# Predicted Effects of Substitutions in a Minibinder Against 6-Carboxy-5,6,7,8-tetrahydropterin Synthase

The target is 6-carboxy-5,6,7,8-tetrahydropterin synthase from unclassified Gammaproteobacteria.

Target sequence: MKTFQVIKTFGAERGFSCAFRQWRADSDCKYIHGYSLGFRFTLEASELDNKSWVYDFGGFGVIQEWIKNHFDHTLVIAKDDPKLKELQKLGDELGLAKIISMDEVGCEKFAELTHDFSSNFIEEQTNQRVKLISVEVFEHGANSAVFKSI

Starting binder sequence, the first baseline: DDDDDLFYSAESKPDEDGKYYYVFSYPDINADDGSLGYFVAIFEGSSFLSMRRIKDEEEFLKLVKEVEASR

In silico complex, binder last:
């Protein structure tokens, strides 16, 4: 049985500027730092549509907008960060940051969240014909994390 | 960078448990006539909970008003 895979990439040039820290780290990752996050999607189908496509890449506009709303110009803070209240004041009181709190912070969890949203949208759009195999999140060209749906 | 189509999105203010709604419309890739698709997705904190299609534009616009008023 054969399958077809296609890959959609939102590279760093799209400017999804996301800042965060891992407060538990012993390294400089404990400080707030920023990346232009990249996102790579691997889609798979065993049958093509009537245009001989796995998925119309024009349909990624929804996913791109969701990424923008959650990661672009956004400070992501772990809910258990000891400085959570102080950091939230940057948004709530000072109007200096767009803040999103997450249970866990890092490219692995960003990939999982992005995958879960995107997979449900893609499957609904294609009546389950197309599967989102993986989402890869790049913090820059050298480091990335992949979430795979098994 | 021309992946963008005409669409709308908005998010509600998270409740005390971190639950919030993401409502969006888009040019439906399954529609040949340029019809819009409408969705609501539900999140809790950093978790995706569910997504459903909204078939009725009137229901979608009502939900949009509720979401925008919560902000």
């Amino acid at each position: 049985m054969k399958t077809f895979q296609v890959i959609k990439t939102f590279g760093a040039e799209r400017g999804f500027s996301c800042a965060f820290r891992q407060w538990r780290a012993d390294s400089d990752c404990k400080y707030i730092h920023g990346y232009s996050l990249g996102f790579r999607f691997t889609l798979e189908a065993s049958e093509l549509d009537n245009k001989s496509w796995v998925y119309d890449f024009g349909g990624f506009g929804v996913i791109q907008e969701w990424i923008k709303n959650h990661f672009d110009h956004t400070l992501v803070i772990a809910k258990d960060d000891p400085k959570l209240k102080e950091l939230q004041k940057l948004g709530d009181e000072l109007g200096l940051a767009k803040i999103i709190s997450m249970d866990e912070v890092g490219c692995e969890k960003f990939a999982e969240l992005t995958h879960d949203f995107s997979s449900n949208f893609i499957e609904e759009q294609t009546n389950q014909r197309v599967k989102l195999i993986s989402v890869e999140v790049f913090e820059h060209g050298a480091n990335s994390a992949v979430f795979k749906s098994i | 960078d021309d992946d963008d189509d005409l669409f709308y999105s908005a998010e509600s203010k998270p409740d005390e448990d971190g639950k919030y709604y993401y409502v969006f419309s888009y040019p439906d890739i399954n529609a040949d006539d340029g019809s819009l698709g409408y969705f609501v997705a539900i999140f809790e904190g950093s978790s995706f909970l569910s997504m459903r299609r909204i078939k009725d534009e009137e229901e979608f616009l009502k939900l949009v008003k509720e979401v925008e008023a919560s902000r």

Every structure and every outcome described here is computed, not measured, so all statements about binding are predictions.

## Trial 1: substitutions at Tyr20, Asn30 and Phe48

The binder takes leucine in place of Tyr20 on strand 2, glycine in place of Asn30 in a loop, and leucine in place of Phe48 on strand 4. The calculation strongly disfavors the trio, and the baseline is unchanged. In the baseline, Tyr20 hydrogen-bonds to target His70, Asn30 to the backbone of target Gln125, and Phe48 packs against target Asp116, Phe117 and Asn120. The model finds no reliable placement for the variant. Losing two polar side chains and an aromatic ring together may explain this, but their shares cannot be separated.

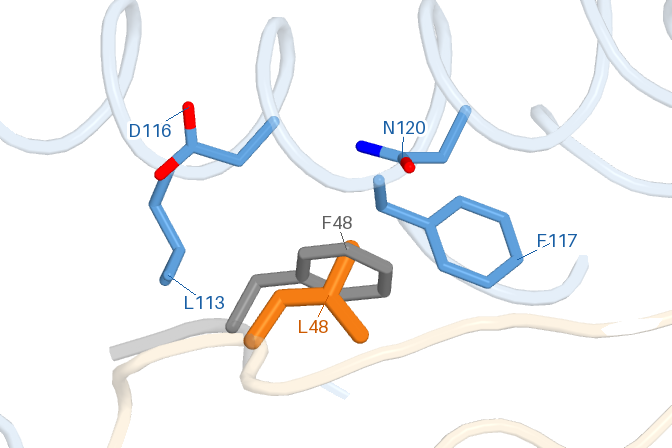
Close-up of leucine in place of the binder's Phe48, with the old side chain in gray, the new one in orange, and target Leu113, Asp116, Phe117 and Asn120 in blue. These views use one predicted model apiece and draw its polar contacts as dashes; the text goes by what most predictions agree on, which may be fewer bonds.

## Trial 2: substitutions at Tyr22, Phe24 and Phe43

Threonine in place of Tyr22 and asparagine in place of Phe24, both on strand 2, join tyrosine in place of Phe43 on strand 3. Predicted binding is weaker, and the baseline stays. Tyr22 packs on target Trp66 and Phe117 and hydrogen-bonds to Asn69; Thr22 makes no lasting contact. Asn24 likewise loses Phe24's packing on Val62, Phe117 and Phe121. Tyr43 exchanges packing on Trp66, Leu113 and Phe117 for a hydrogen bond to Trp66, and the whole pose moves. Smaller, more polar side chains probably suit this greasy surface poorly.

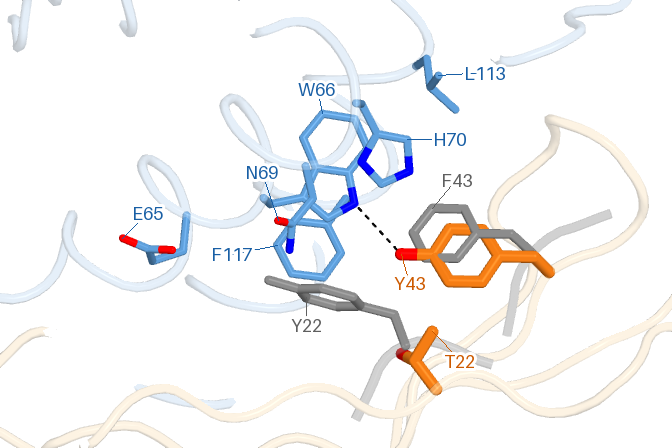
Close-up of tyrosine in place of Phe43 and threonine in place of Tyr22, with target Glu65, Trp66, Asn69, His70, Leu113 and Phe117.

## Trial 3: substitutions at Ser9 and Tyr26

This trial places threonine at Ser9 on strand 1 and isoleucine at Tyr26 on strand 2. The predicted effect is strongly negative, so neither substitution is kept. Ser9's hydrogen bond to target Asn69 gives way to a marginal contact with Glu65. Ile26 still packs on Val62 and gains Gly59, but loses Phe121 and both the packing and the hydrogen bond to Gln125. Isoleucine's inability to hydrogen-bond through its side chain is a likely part of the cost. The binder's Arg53 also loses its salt bridge with target Glu124.

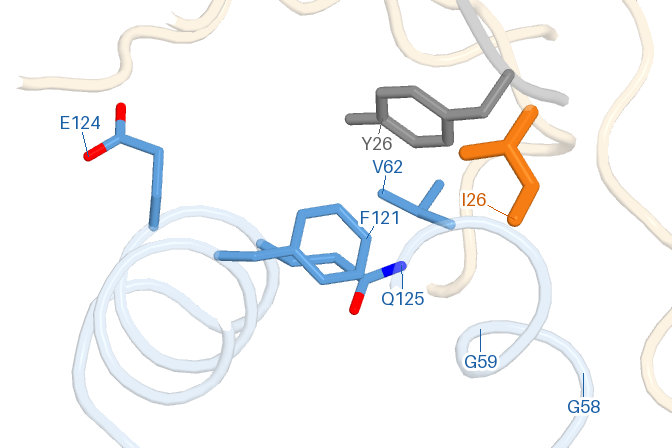
Close-up of isoleucine in place of Tyr26, with target Gly58, Gly59, Val62, Phe121, Glu124 and Gln125.

## Trial 4: substitutions at Tyr22 and Ala41

Phenylalanine in place of Tyr22 on strand 2 is paired with leucine in place of Ala41 on strand 3. The pair is expected to be a much weaker binder, and the baseline carries on. Phenylalanine keeps the ring of Tyr22 but lacks the hydroxyl, so it cannot reproduce the side-chain hydrogen bond to target Asn69. Ala41 packs on target Phe117, where leucine is bulkier. Either change could contribute to the loss of a dependable predicted pose.

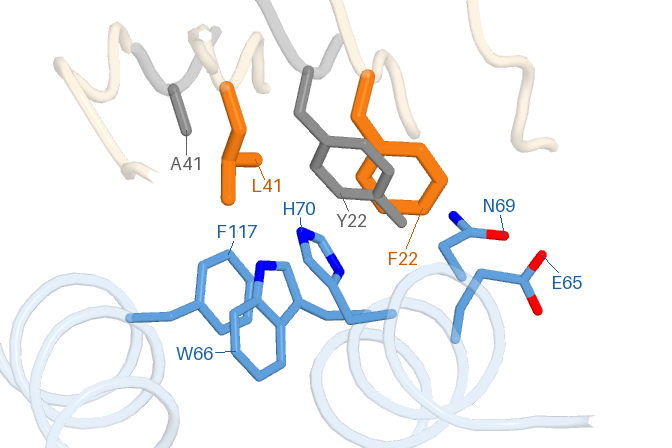
Close-up of phenylalanine in place of Tyr22 and leucine in place of Ala41, with target Glu65, Trp66, Asn69, His70 and Phe117.

## Trial 5: substitutions at Asp4, Phe39 and Phe48

Here glutamate replaces Asp4 in the N-terminal loop, while tyrosine stands in place of both Phe39 on strand 3 and Phe48 on strand 4. Predicted affinity decreases sharply, leaving the baseline as it was. Glu4 only grazes target Gly61 and Gln64. Tyr39 keeps Phe121 but loses Glu124; Tyr48 gains a hydrogen bond to Asn120 but loses packing on Phe117. Elsewhere, the hydrogen bond from Tyr26 to Gln125 and the salt bridge from Arg53 to Glu124 vanish. One new polar contact evidently does not offset these combined losses.

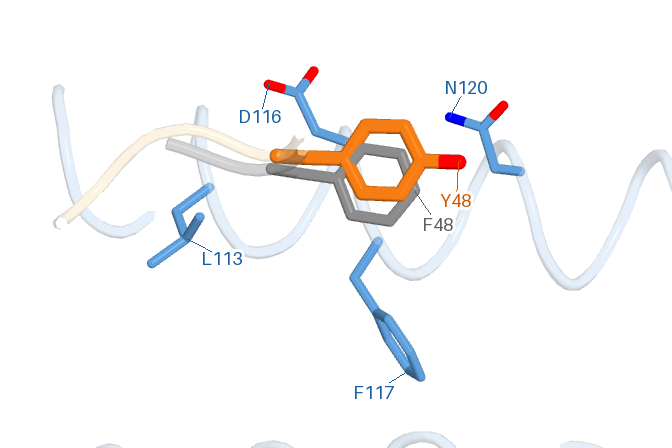
Close-up of tyrosine in place of Phe48, with target Leu113, Asp116, Phe117 and Asn120.

## Trial 6: substitutions at Phe7, Phe24 and Phe43

Tyrosine in place of Phe7 in the N-terminal loop and of Phe24 on strand 2 accompanies leucine in place of Phe43 on strand 3. The combination is heavily disfavored by the calculation and is set aside. Phe7 packs on target Gly61 and Glu65, Phe24 on Val62, Phe117 and Phe121, and Phe43 on Trp66, Leu113 and Phe117. Altering three hydrophobic contacts at once may unsettle the interface, whose predicted pose becomes unreliable; no single culprit can be named.

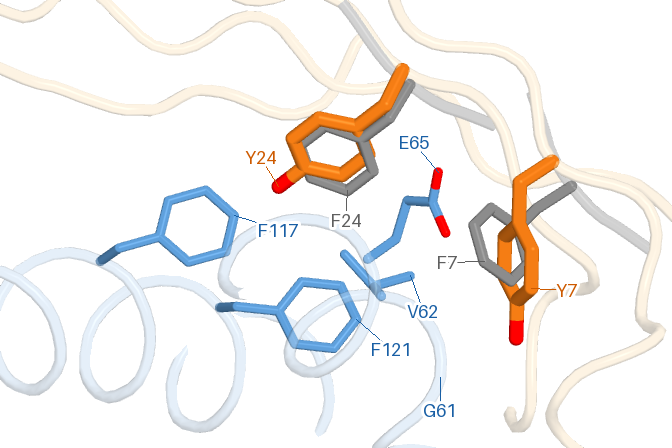
Close-up of tyrosine in place of Phe24 and Phe7, with target Gly61, Val62, Glu65, Phe117 and Phe121.

## Trial 7: substitutions at Asp3, Tyr22 and Phe24

The edits are asparagine in place of Asp3 in the N-terminal loop, asparagine in place of Tyr22, and leucine in place of Phe24, the latter two on strand 2. Predicted binding is far weaker, and the baseline does not change. Asp3 forms a salt bridge with target Arg14, which neutral asparagine cannot maintain. Asn22 also lacks the ring that packs on Trp66 and Phe117. These losses offer a plausible reason for the uncertain pose, although Leu24 may contribute too.

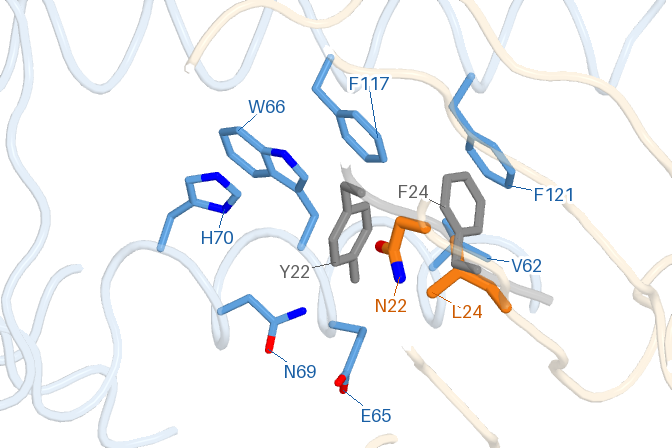
Close-up of asparagine in place of Tyr22 and leucine in place of Phe24, with target Val62, Glu65, Trp66, Asn69, His70, Phe117 and Phe121.

## Trial 8: substitutions at Tyr22, Asp28 and Phe48

Tryptophan replaces Tyr22 on strand 2 and Phe48 on strand 4, with glycine in place of Asp28 in a loop. The result is expected to be a much weaker binder, so the baseline is retained. Trp22 packs more widely, on target Val62, Glu65, Trp66 and Phe117, but loses the hydrogen bond to Asn69. Trp48 preserves the contacts of Phe48, while Asp28 had only a marginal contact with Gln125. The pose shifts, and fitting two larger rings may be the difficulty.

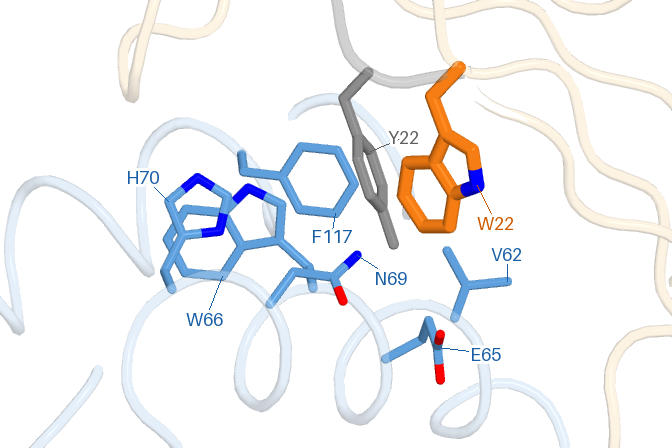
Close-up of tryptophan in place of Tyr22, with target Val62, Glu65, Trp66, Asn69, His70 and Phe117.

## Trial 9: substitutions at Phe24, Asn30 and Gly37

Tyrosine in place of Phe24 on strand 2, glutamate in place of Asn30 in a loop, and serine in place of Gly37 on strand 3 are tested together. The calculation favors this design, and all three substitutions enter the new baseline. Tyr24 keeps packing on target Val62 but gives up Phe117 and Phe121. Glu30 exchanges a hydrogen bond to the backbone of Gln125 for packing on Thr126 and a salt bridge with Arg129. That pairing of opposite charges may help, though the trial does not isolate it. Ser37 makes no lasting contact.

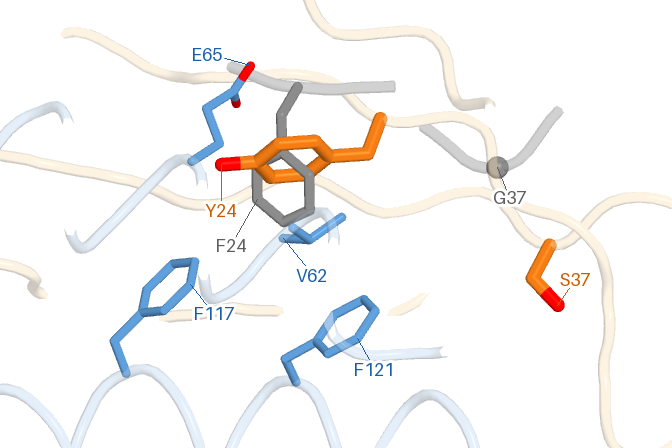
Close-up of tyrosine in place of Phe24 and serine in place of Gly37, with target Val62, Glu65, Phe117 and Phe121.

## Trial 10: substitutions at Tyr26 and Phe39

Threonine in place of Tyr26 on strand 2 is combined with leucine in place of Phe39 on strand 3. Predicted affinity increases, and both changes join the baseline. Thr26 loses packing on target Gly59, Val62 and Phe121 but retains a hydrogen bond to Gln125. Leu39 keeps Phe121 while releasing Glu124 and Gln125. Nearby, Ser37 now hydrogen-bonds to Gln125, and Asp1 forms a salt bridge with Arg14. These polar gains may compensate for the lost packing, but the contacts do not settle the matter.

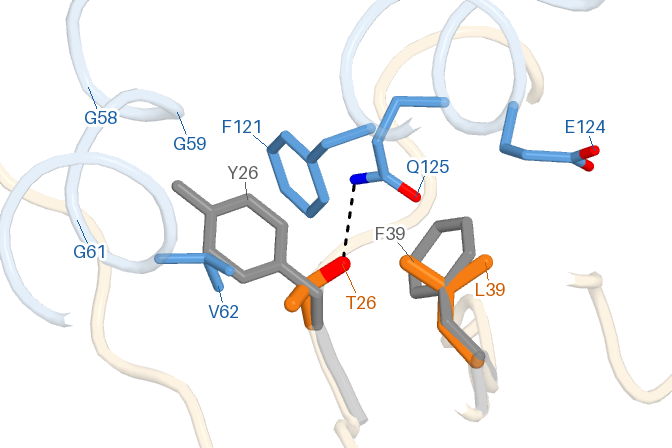
Close-up of threonine in place of Tyr26 and leucine in place of Phe39, with target Gly58, Gly59, Gly61, Val62, Phe121, Glu124 and Gln125.

## Trial 11: substitutions at Asp3, Asp4 and Ile29

Three loop positions change: glutamate in place of Asp3, isoleucine in place of Asp4, and proline in place of Ile29. The predicted effect is positive, and the trio becomes part of the baseline. Asp3's salt bridge, now with target Lys8, is lost, and Glu3 makes only slight contact with Gly58. Ile4 packs on Phe60, whereas Asp4 had only marginal contacts. Pro29 keeps Tyr55 and adds Gln125. Placing a hydrophobic side chain against Phe60 is a plausible benefit, not an isolated one.

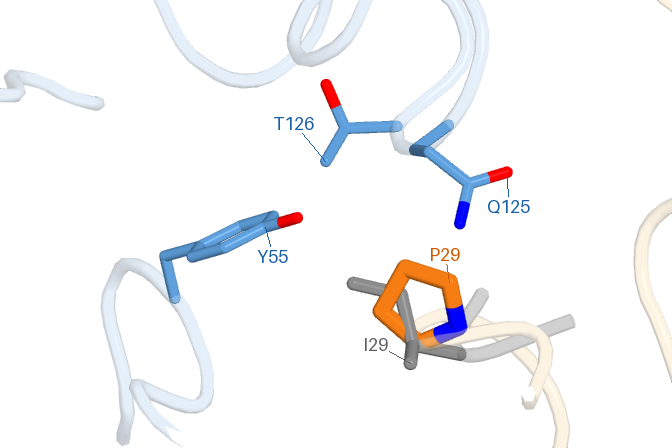
Close-up of proline in place of Ile29, with target Tyr55, Gln125 and Thr126.

## Trial 12: substitutions at Asp5, Glu30 and Leu39

Glycine in place of Asp5, aspartate in place of Glu30 and alanine in place of Leu39 affect two loops and strand 3. Predicted binding is much weaker, and the baseline holds. Asp5 packs on target Gly58 and shares a backbone hydrogen bond with it, despite lying near like-charged Asp56. Glu30 reaches Thr126 and Arg129, and Leu39 packs on Phe121. Shorter side chains at all three sites may give up useful contact, and the model cannot place the variant with confidence.

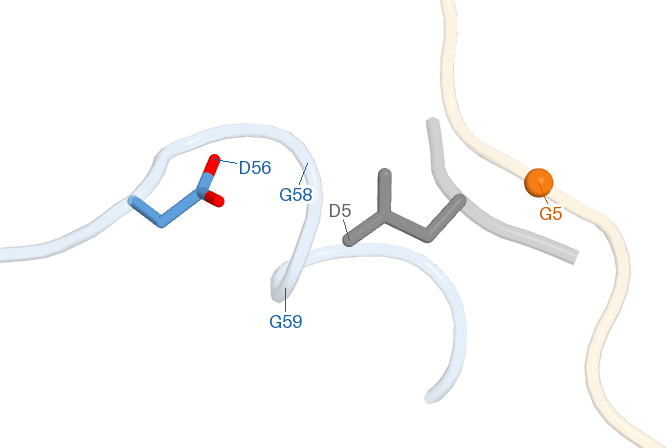
Close-up of glycine in place of Asp5, with target Asp56, Gly58 and Gly59.

## Trial 13: substitutions at Ile4 and Phe48

Phenylalanine in place of Ile4 in the N-terminal loop is tested with methionine in place of Phe48 on strand 4. Predicted affinity is essentially unchanged, so the baseline is not replaced. Phe4 extends packing from target Phe60 to Lys8, Phe10, Gly58, Gly61 and Gln64. Met48 retains Phe117 and Asn120 but loses Asp116. The broader contact of one hydrophobic side chain may be balanced by the loss at the other, though the pair cannot confirm this.

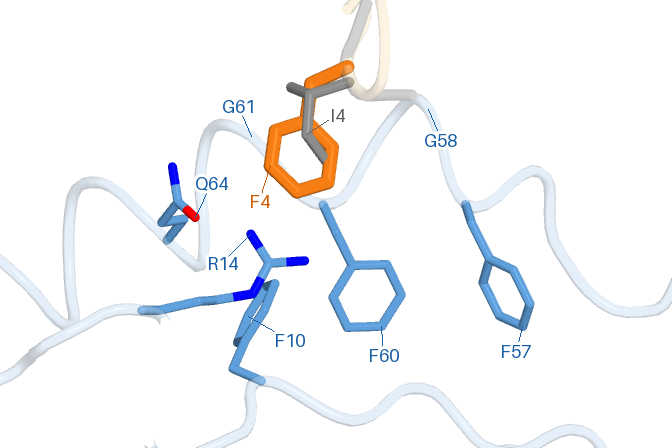
Close-up of phenylalanine in place of Ile4, with target Phe10, Arg14, Phe57, Gly58, Phe60, Gly61 and Gln64.

## Trial 14: substitutions at Ile4, Phe7 and Phe48

Leucine replaces Ile4 and Phe7 in the N-terminal loop, and tyrosine replaces Phe48 on strand 4. The calculation disfavors the set, and the baseline remains in place. Leu4 gains packing on target Phe10, Gly58, Gly61 and Gln64 while keeping Phe60. Tyr48 preserves Phe48's packing and adds a hydrogen bond to Asn120. Leu7, however, loses Phe7's contacts with Gly61, Val62 and Glu65. Loss of that aromatic side chain is a reasonable suspect, but not a proven cause.

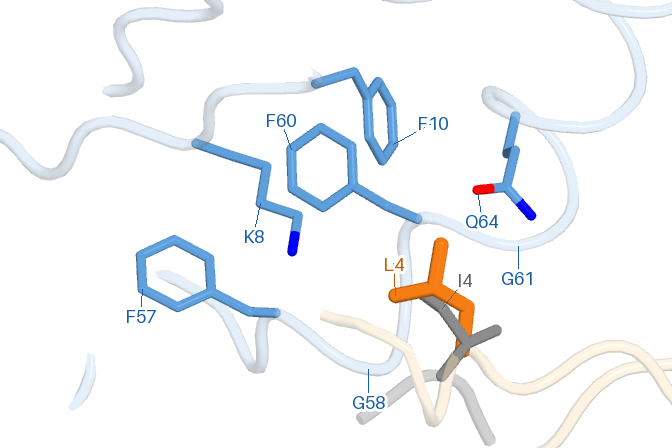
Close-up of leucine in place of Ile4, with target Lys8, Phe10, Phe57, Gly58, Phe60, Gly61 and Gln64.

## Trial 15: substitutions at Tyr24, Asp32 and Ser37

Isoleucine in place of Tyr24 on strand 2, leucine in place of Asp32 in a loop, and glutamate in place of Ser37 on strand 3 make up this trial. The predicted effect is strongly negative, and none is carried forward. Tyr24 packs on target Val62, Asp32 hydrogen-bonds to Asn50, and Ser37 hydrogen-bonds to Gln125. Leu32 cannot make a side-chain hydrogen bond, which may contribute to the loss of a credible pose. The other two changes remain possible causes.

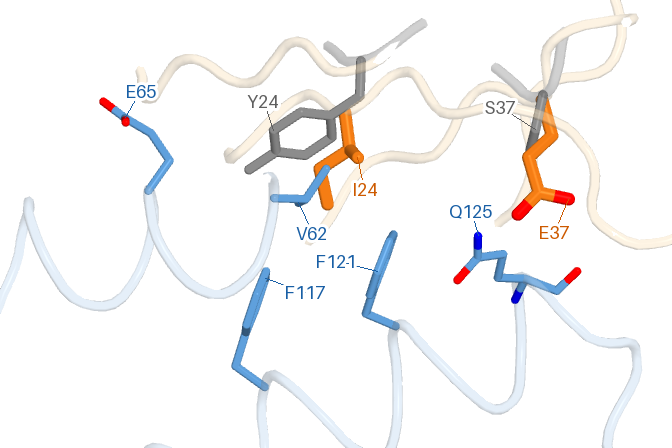
Close-up of isoleucine in place of Tyr24 and glutamate in place of Ser37, with target Val62, Glu65, Phe117, Phe121 and Gln125.

## Trial 16: substitutions at Glu3 and Ala31

Two loop residues become large aromatics: tryptophan in place of Glu3 and phenylalanine in place of Ala31. Together they are expected to give a much weaker binder, and the baseline is kept. Trp3 actually gains a hydrogen bond to target Asp56 and packing on Gly58 and Gly59. Phe31 finds no lasting partner, while Ala31 had only a faint contact with Lys51. The listed contacts do not explain so large a decline.

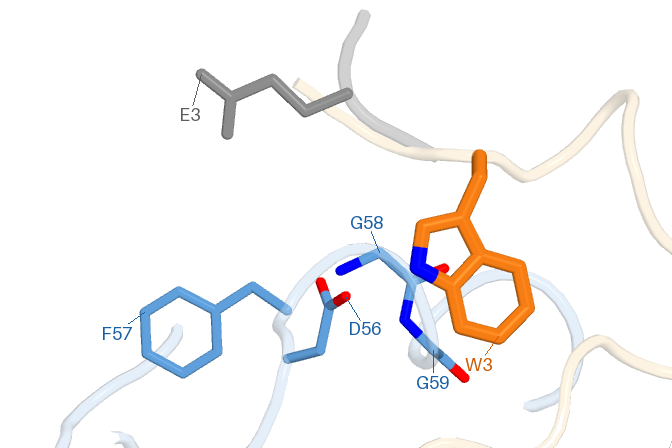
Close-up of tryptophan in place of Glu3, with the old binder laid onto the new pose and target Asp56, Phe57, Gly58 and Gly59 drawn.

## Trial 17: substitutions at Phe7 and Tyr24

Lysine is introduced in place of Phe7 in the N-terminal loop and Tyr24 on strand 2. Predicted affinity falls steeply, and the baseline stands. Phe7 packs on target Gly61, Val62 and Glu65; Tyr24 also packs on Val62. Replacing both aromatic rings with charged chains probably suits this shared hydrophobic contact badly, despite nearby Glu65. No trustworthy pose emerges.

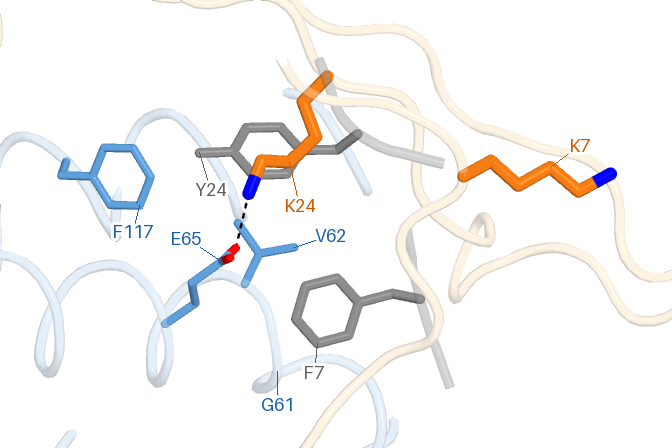
Close-up of lysine in place of Tyr24 and Phe7, with target Gly61, Val62, Glu65 and Phe117.

## Trial 18: substitutions at Ile4 and Leu39

Aspartate in place of Ile4 restores the starting residue in the N-terminal loop, alongside alanine in place of Leu39 on strand 3. The calculation strongly disfavors the pair, leaving the baseline intact. Ile4 packs on target Phe60 and Leu39 on Phe121. Both substitutions reduce hydrophobic surface, a likely reason for the decline, but their effects are not separated. The predicted placement is again unreliable.

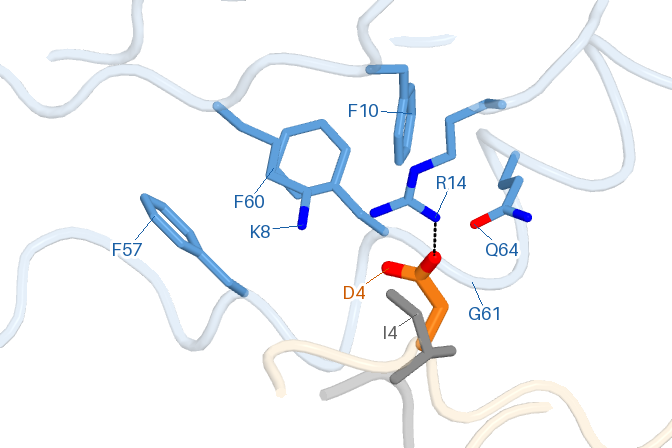
Close-up of aspartate in place of Ile4, with target Lys8, Phe10, Arg14, Phe57, Phe60, Gly61 and Gln64.

## Trial 19: substitutions at Leu39 and Arg52

Isoleucine in place of Leu39 on strand 3 is paired with tyrosine in place of Arg52 on strand 4. Predicted binding is far weaker, and the baseline is not updated. Leu39 packs on target Phe121, while Arg52 makes only slight contact with Glu124. Tyrosine removes a positive charge near that acidic residue, which may matter, but Ile39 could also be responsible. The model offers no firm pose to decide between them.

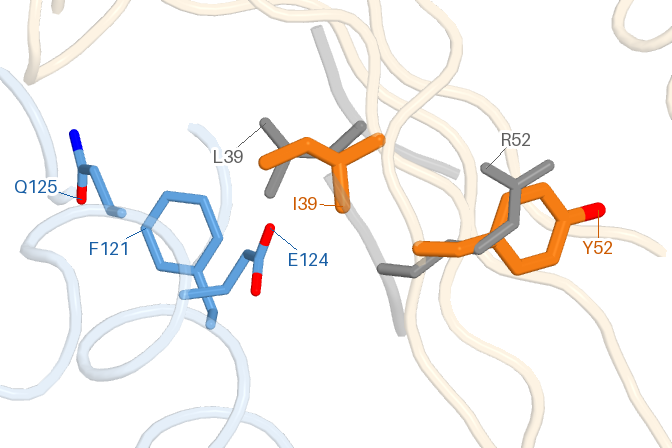
Close-up of isoleucine in place of Leu39 and tyrosine in place of Arg52, with target Phe121, Glu124 and Gln125.

## Final design and what the target favors

The overall best is the baseline established in Trial 11, with a large predicted improvement over the start.

Final binder sequence: DDEIDLFYSAESKPDEDGKYYYVYSTPDPEADDGSLSYLVAIFEGSSFLSMRRIKDEEEFLKLVKEVEASR

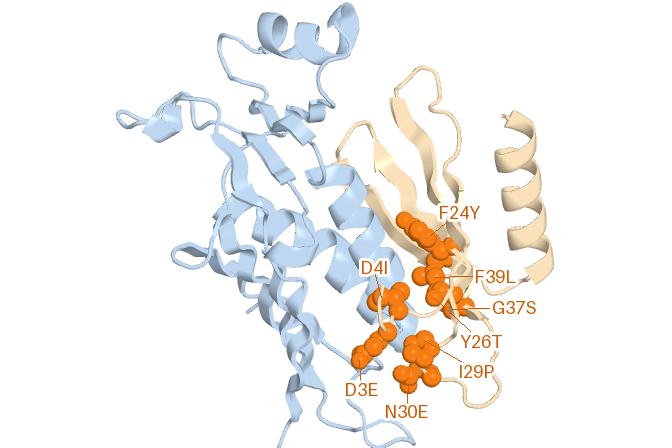
The whole final complex, with the target in pale blue, the binder in pale orange, and the side chains that differ from the start as orange spheres.

The predictions favor a hydrophobic core flanked by selected polar contacts. Binder Phe43, Phe48 and Met51 cover the target surface around Trp66, Phe117, Asn120 and Phe121. Phe43 is best kept, since neither tyrosine nor leucine appears in a favored design. Position 48 is less clear: methionine accompanies an unchanged outcome, while the other replacements occur only in disfavored combinations.

Tyr22 is also best retained. Its ring and its hydrogen bond to target Asn69 make a useful pair, and threonine, phenylalanine, asparagine and tryptophan all appear in weaker predicted binders. Position 24 depends on context: tyrosine occurs in both a disfavored and a favored combination, whereas lysine, asparagine, leucine and isoleucine occur only in disfavored ones. At position 39, leucine against target Phe121 is the favored choice; alanine and isoleucine accompany large predicted losses.

In the N-terminal loop, Phe7 should stay aromatic and nonpolar. Position 4 suits a hydrophobic side chain near target Phe60, with isoleucine or phenylalanine the better-supported options and aspartate best avoided.

At the edges, Glu30 suits target Arg129, Asp32 can serve Asn50, and Thr26 and Ser37 can serve Gln125. The predictions advise against trading these polar contacts for greasy bulk, or assuming that more contacts mean stronger binding. Because every trial combines substitutions, these are preferences to test singly, not established rules.